# Changing a minibinder against dTTP/UTP pyrophosphatase

The target is dTTP/UTP pyrophosphatase from Gammaproteobacteria.

Target sequence: MIFMTNEIVNSTSTSQKLILASQSPRRRELLAQLGYQFSVQASDIDETVEKAETAYDYVLRLAKQKAQHVLDLLPEAERVYSYVLGSDTSVVFNGEILGKPDNEENCIDTLSLLSGNQHQVLTAIALVSHAGVKGQVITTEVTFKTLTKAEISAYWLTGEPQDKAGSYGIQGIAGQFVKTINGSYSAVVGLPLYETAQLLANAGFVGSIHTK

Starting binder sequence: QKKESRRSRIARILRKYLRQKFGEERFASFKTEEGRKELEDYYKKNGQEASLELFKRYLKVELSQ

In silico complex, binder last:
Amino acid sequence: MIFMTNEIVNSTSTSQKLILASQSPRRRELLAQLGYQFSVQASDIDETVEKAETAYDYVLRLAKQKAQHVLDLLPEAERVYSYVLGSDTSVVFNGEILGKPDNEENCIDTLSLLSGNQHQVLTAIALVSHAGVKGQVITTEVTFKTLTKAEISAYWLTGEPQDKAGSYGIQGIAGQFVKTINGSYSAVVGLPLYETAQLLANAGFVGSIHTK
Amino acid sequence: QKKESRRSRIARILRKYLRQKFGEERFASFKTEEGRKELEDYYKKNGQEASLELFKRYLKVELSQ
């Protein structure tokens, strides 16, 4: 009986608890969509890119560190049955990480780079517990239509790009900029549903559907 | 301890992109007025005005000493 209301209980031996180390509404909604029960705890870590760090290594490190940070904040007694899911997403153009825009000019520059081109979105997930760390990176190729400067400027004024890596969010207004994707749509939104379900099933969690 | 400025970062990204897209020889030609005009005509013909403005702003920086 692993679905006890007070605690996540593993029917085989011990209760286990799932914690999402993210305040992202999108990640919370996506994880809940799979039917897992979990709590949310913010993670506040140094997100500075390290010297010579690839985009792949960066996003994986951050996912792992966010999850580990949350586990370390728990009372020691809770750590033995707690599993923390971390995630991080980066927009990558020609191997370069495009962060969040500081201002309209930065947004215009970024979206002008992506206009009419293909870029990558890398989303990492990591599950951290007393048993160890498991993580992976999901890469999705995204192709933009050609954008006008007027479109980009109007988009900035909506407020949508201002807290988004790469200066856009695929689930919102900027969805109309996307011609095609090759990979995982949910990973681009913020949490790869297929890979997350496999990772959690391997750790003994059960959502709305039992996964092998 | 020196941090790369945003302007320098955009110029570096643009150089990498143009080299990958056009190849090293074609990229080298962009330092001539003739090569720059051909590049600008390419972006104009394809309706890529936002990219064209970005290229104009940073290509000059990239091609200067």
């Amino acid at each position: 009986m692993i679905f006890m209301t007070n605690e996540i209980v593993n029917s085989t031996s011990t209760s286990q608890k799932l914690i999402l180390a993210s305040q992202s509404p999108r990640r919370r909604e996506l994880l809940a969509q799979l039917g897992y029960q979990f709590s949310v705890q913010a993670s506040d870590i140094d997100e500075t890119v390290e010297k010579a760090e690839t985009a792949y290594d960066y996003v994986l490190r951050l996912a792992k560190q966010k999850a580990q940070h949350v586990l370390d904040l728990l009372p020691e007694a809770e750590r033995v049955y707690s599993y923390v899911l971390g995630s991080d997403t980066s927009v990558v153009f020609n191997g370069e990480i495009l962060g969040k825009p500081d201002n309209e000019e930065n947004c215009i520059d970024t979206l002008s780079l992506l206009s009419g081109n293909q870029h990558q979105v890398l989303t990492a997930i990591a599950l951290v517990s007393h048993a160890g760390v498991k993580g992976q990176v999901i890469t999705t190729e995204v192709t933009f239509k050609t954008l006008t400067k007027a479109e980009i400027s109007a988009y900035w004024l909506t407020g949508e790009p201002q807290d988004k890596a790469g200066s856009y969010g695929i689930q919102g207004i900027a969805g109309q900029f996307v011609k095609t994707i090759n990979g995982s749509y949910s990973a681009v939104v913020g949490l790869p549903l297929y890979e997350t379900a496999q990772l959690l099933a391997n750790a003994g969690f059960v959502g709305s559907i039992h996964t092998k | 301890q020196k941090k790369e400025s945003r302007r320098s970062r955009i110029a570096r990204i643009l150089r990498k992109y143009l080299r990958q897209k056009f190849g090293e020889e074609r990229f080298a030609s962009f330092k001539t007025e003739e090569g720059r005009k051909e590049l600008e005509d390419y972006y104009k013909k394809n309706g890529q005005e936002a990219s064209l403005e970005l290229f104009k702003r940073y290509l000059k920086v990239e091609l200067s000493q």

Every structure and outcome here is computed, and none rests on a binding measurement.

## Round 1: R15K

Computed binding goes up with R15K, in binder helix 1. Neither arginine nor lysine touches the target steadily, and binder Y17 stops packing on target N94, so the contacts do not explain the gain. This variant becomes the reference, the best design so far, on which the next change is made.

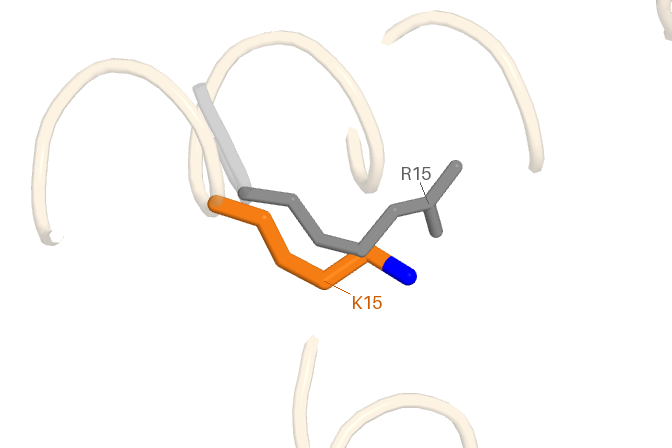
R15K, with no target residue near enough to draw; close-ups show the old side chain in gray, the new in orange and target residues in blue. In every panel, a dashed line is a polar contact in that particular model; the discussion ignores those that don't recur across predictions.

## Round 2: E53Q

E53Q, in binder helix 4, leaves computed binding about level. Glutamate only grazes target K149, whereas glutamine hydrogen-bonds to it, and binder R6 gains a bond to the backbone of target N106. These additions bring no clear benefit, and the reference stays.

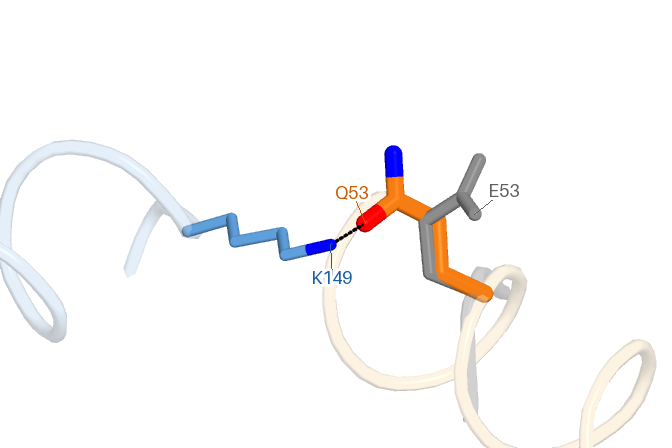
E53Q beside target K149.

## Round 3: I10Q+R57E

I10Q+R57E is predicted to be harmful. In helix 1, Q10 packs on target D109 as isoleucine did. In helix 4, glutamate gives up the salt bridges from R57 to target E105 and D109. Binder R9 and L14 also lose contacts, though S51 gains one. Placing an acid near acids is a plausible cause, but the changes are not tested separately. Both are dropped.

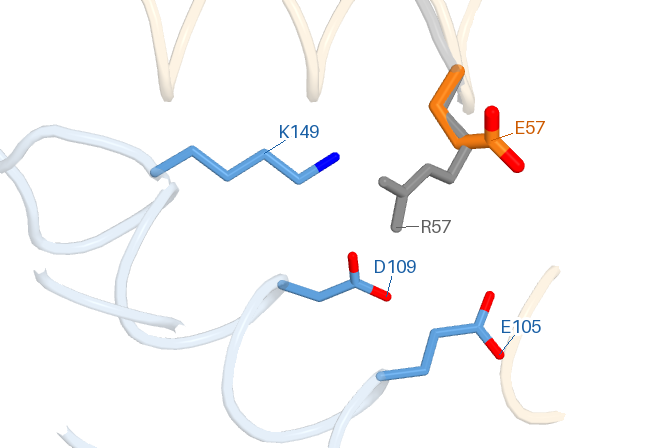
R57E with target E105, D109 and K149.

## Round 4: S51F

With S51F in helix 4, computed binding rises. Serine only brushes target S112 and S115, while phenylalanine packs on target L113, probably covering more of its nonpolar surface. Binder Q48 also gains a hydrogen bond to the backbone of target S115. F51 joins the reference.

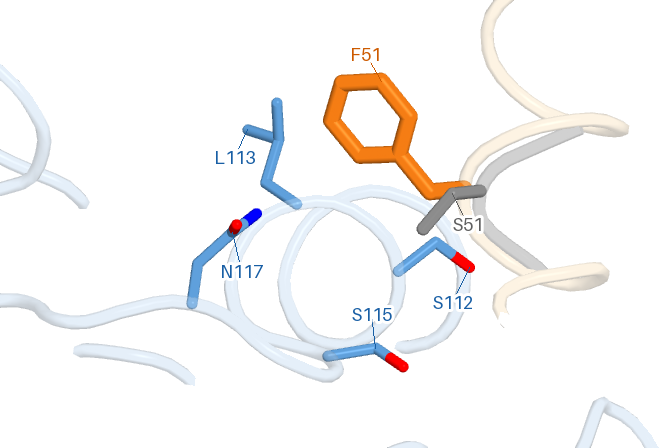
S51F with target S112, L113, S115 and N117.

## Round 5: Q48L

Q48L, in a binder loop, sends computed binding sharply down. The variant has no reliable modelled position on the target. Leucine's side chain cannot replace glutamine's hydrogen bond to the backbone of target S115, which suggests that this bond helps anchor the loop. Q48 stays.

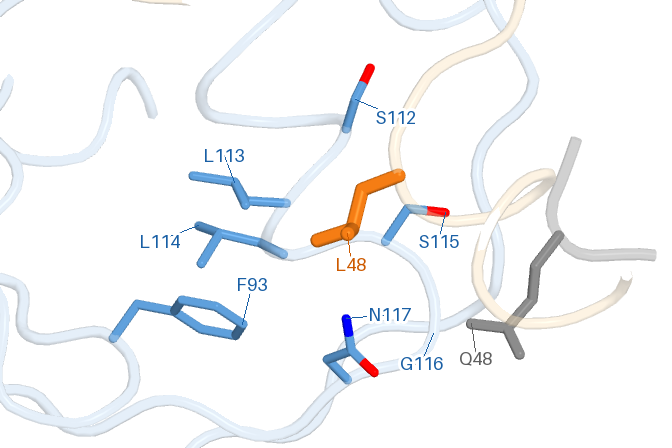
Q48L, laid onto the earlier design's pose, near target S115 and G116.

## Round 6: I13F+Q20Y

The helix 1 pair I13F+Q20Y is predicted to be very harmful. In the reference, I13 packs on target F93, E96 and L113, and Q20 hydrogen-bonds to target N94. The variant cannot be placed with confidence. Either bulky ring might crowd a close fit, and neither is kept.

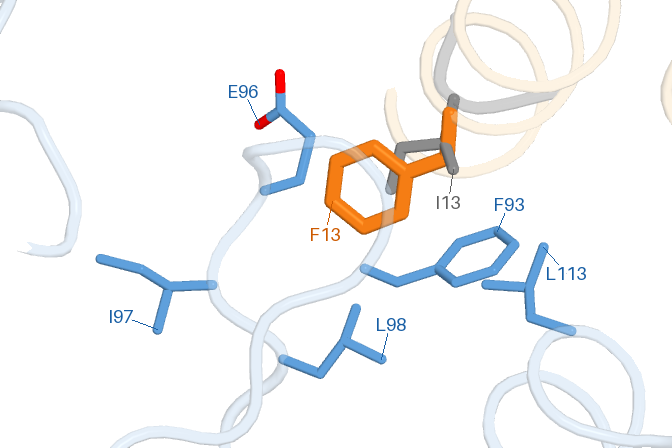
I13F with target F93, E96 and L113.

## Round 7: Y58N

Computed binding falls steeply with Y58N, in helix 4. Tyrosine hydrogen-bonds to target E105 and D109 and packs on D109, while asparagine makes no lasting contact. Polarity alone seems insufficient, since the side chain must also reach the acids. The reference keeps Y58.

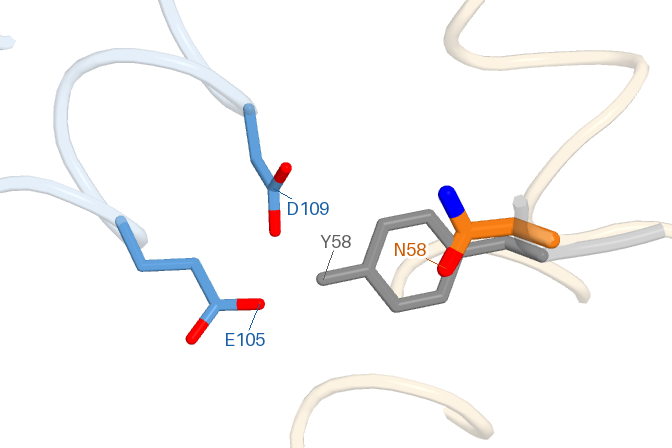
Y58N with target E105 and D109.

## Round 8: R12L+Q20L

R12L+Q20L, both in helix 1, lowers computed binding. L12 loses arginine's salt bridge to target E96, and L20 only skims target N94, where glutamine made a hydrogen bond. Binder F51 also stops packing on target L113. Leucine probably suits these polar partners poorly, though each change's share is unknown. The pair is discarded.

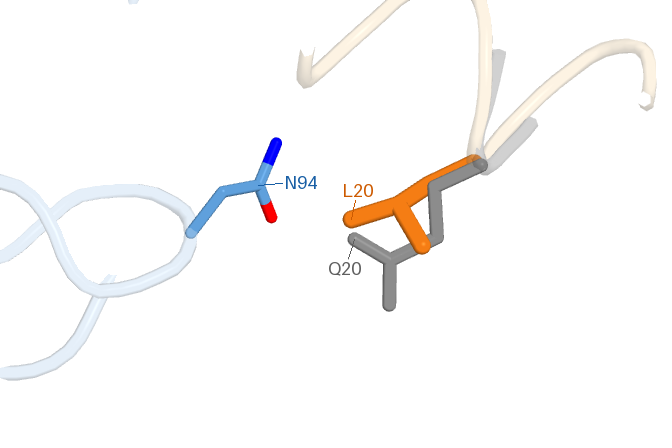
Q20L beside target N94.

## Round 9: L54E

A large drop in computed binding follows L54E, in helix 4. Leucine packs on target D109, S112 and L113, and the glutamate variant has no dependable pose. The likely cost is burying a negative charge against a leucine and beside another acid. L54 remains.

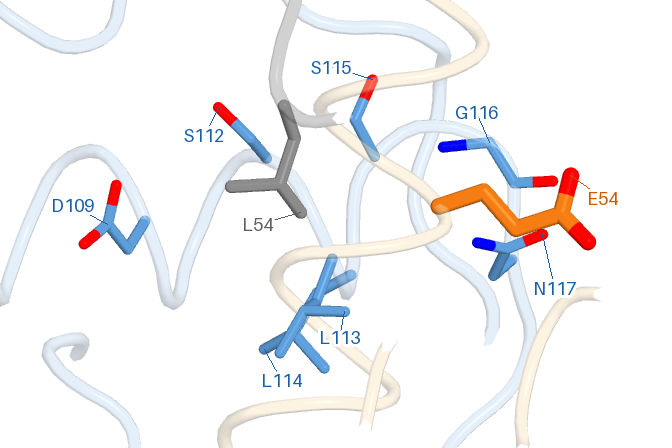
L54E, laid onto the earlier design's pose, with target D109, S112 and L113.

## Round 10: R12M+G47M

Computed binding goes down with R12M+G47M. M12 packs on target E96 but cannot form a salt bridge. In the binder loop, M47 hardly meets target T146, much like glycine. This echoes round 8 in suggesting a role for the charge of R12, but losing glycine's flexibility could also matter. The reference is unchanged.

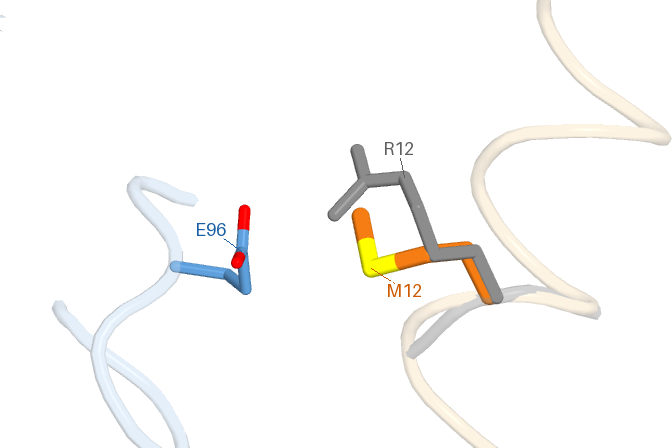
R12M beside target E96.

## Round 11: Q20N

Q20N is predicted to be harmless, with no clear gain. The shorter amide keeps the hydrogen bond to target N94 and also packs against it, so this helix 1 position seems to allow some variation in length. Q20 is retained.

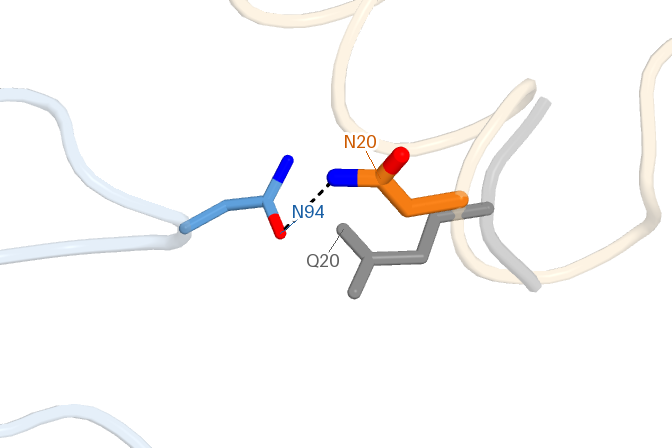
Q20N beside target N94.

## Round 12: Y17K

Y17K, in helix 1, takes computed binding far down. Like tyrosine, lysine packs on target F93 and hydrogen-bonds to target N117, but it no longer packs on N117. Elsewhere, binder Q20 and Q48 lose their hydrogen bonds and R6 its salt bridge, while R6 and I10 pick up other contacts. The rigid ring may help seat the whole binder. Y17 stays.

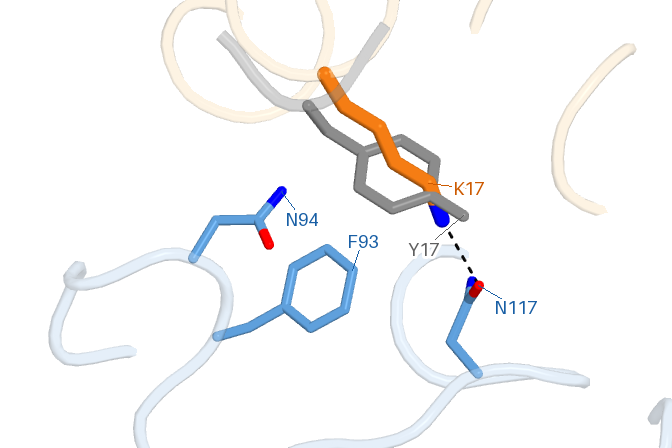
Y17K with target F93, N94 and N117.

## Round 13: R6L

The prediction for R6L, in helix 1, is strongly harmful. Arginine packs on target N106 and D109, hydrogen-bonding to the first and forming a salt bridge with the second. Leucine keeps only the packing on N106, so the missing polar bonds are the likely cause. The change is dropped.

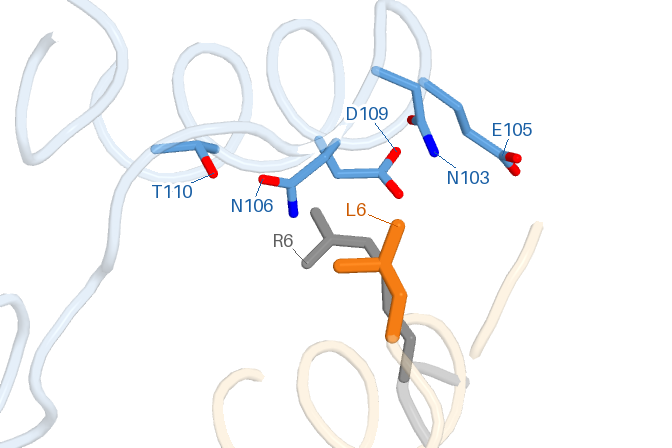
R6L with target N106, D109 and their neighbours.

## Round 14: R6Y+A50V

Computed binding goes up with R6Y+A50V. Y6 packs on target N106 and hydrogen-bonds to both N106 and D109, suggesting that position 6 can manage without a charge if it keeps polar bonds. In helix 4, alanine packs only on target S112, while valine also reaches T148, K149 and I152. Either change may contribute, and both enter the reference.

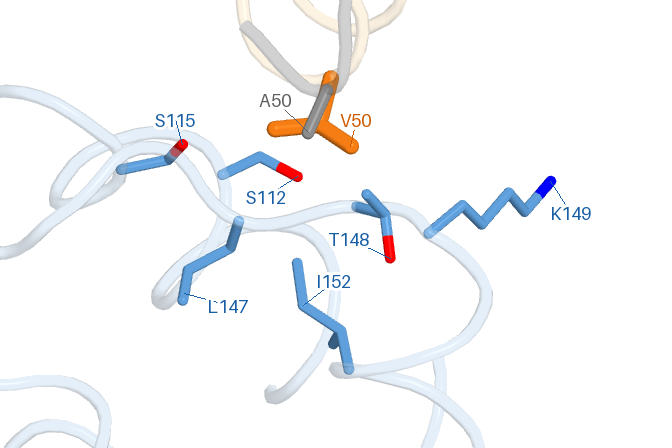
A50V with target S112, T148, K149 and I152.

## Round 15: Q20D+V50A

Q20D+V50A makes little difference to computed binding. D20 keeps the hydrogen bond to target N94, A50 retreats to packing on target S112, and binder K16 loses contacts with target N94 and E96. Valine's wider packing may therefore be dispensable, although D20 could be offsetting its loss. The reference stands.

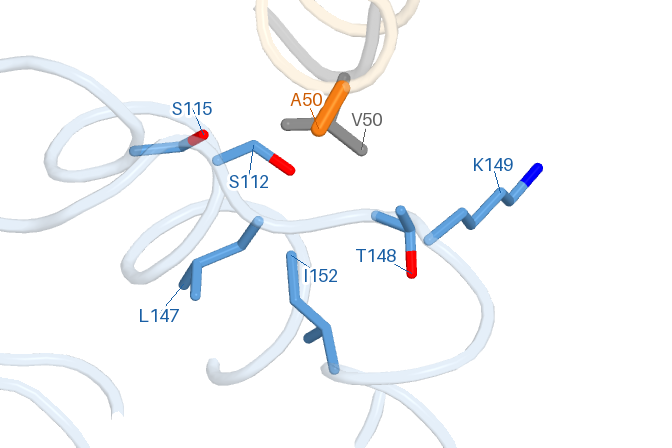
V50A with target S112, T148, K149 and I152.

## Round 16: E53D

Computed binding holds roughly steady with E53D. Neither acid has a persistent target contact, which fits round 2 in suggesting that this helix 4 position contributes little. E53 is kept.

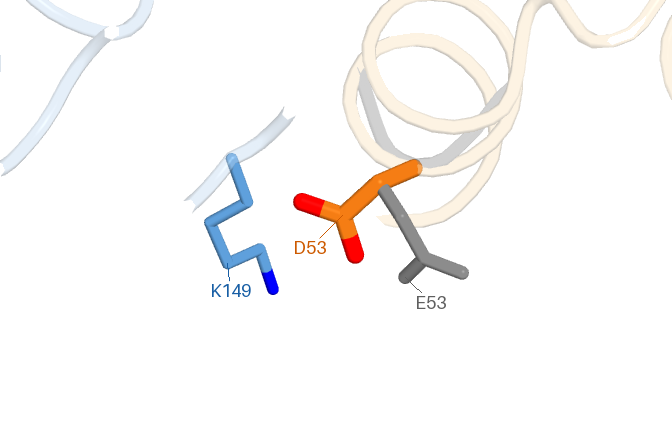
E53D near target K149.

## Round 17: L14F

L14F, in helix 1, is predicted to be harmful. Both side chains pack on target L113, but with phenylalanine, binder I13 loses its own packing there. Binder Y6 trades its bond to target D109 for bonds to T110 and the N106 backbone, K16 loses a backbone bond to target N94, and R7 gains a salt bridge to target E105. The larger ring may shift the helix. L14 stays.

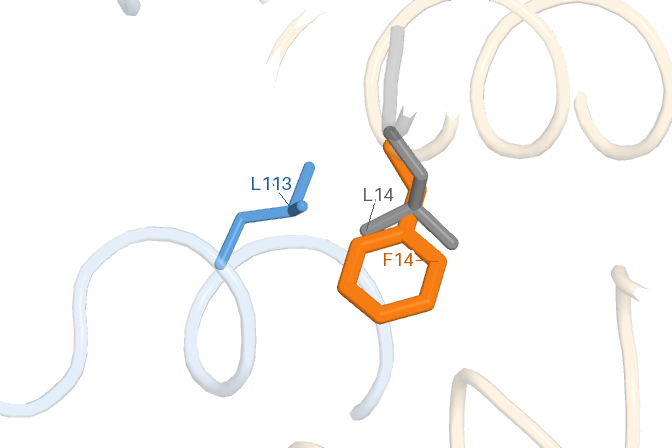
L14F beside target L113.

## The resulting design

The best design overall comes from round 14 and carries R6Y+R15K+A50V+S51F. Its computed binding is far above that of the start, and its interface is modelled with confidence.

Final binder sequence: QKKESYRSRIARILKKYLRQKFGEERFASFKTEEGRKELEDYYKKNGQEVFLELFKRYLKVELSQ

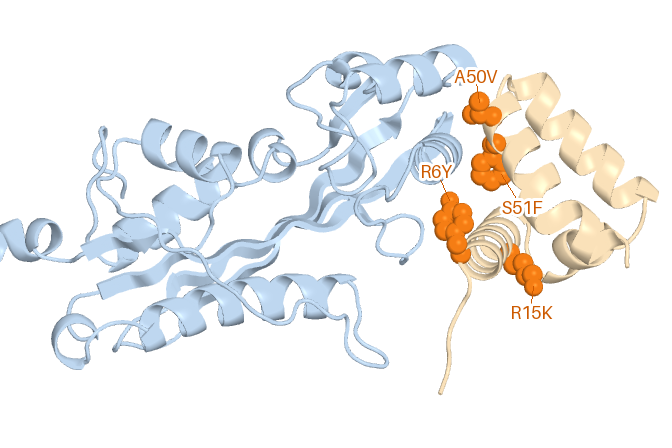
The final complex, with the target in pale blue, the binder in pale orange and side chains that differ from the start as orange spheres.

## What this target wants from a binder

The predictions favor nonpolar packing around target L113, supplied by binder I13, L14, F51 and L54. Size appears to matter position by position: phenylalanine is favored over serine at 51, but not over leucine at 14.

Near target E105, N106 and D109, they favor long side chains that donate hydrogen bonds: tyrosine or arginine at binder position 6, Y58 and probably R57. Along the target loop from F93 to E96, they favor the aromatic Y17, probably a positive charge at 12, and a hydrogen-bonding residue at 20. Binder Q48 is worth keeping for its bond to the target S115 backbone, while positions 50 and 53 look more tolerant.

The predictions argue against an acid at 54 and probably at 57, leucine at 6 or 48, asparagine at 58, lysine at 17, and aromatic rings at 13 and 20 together.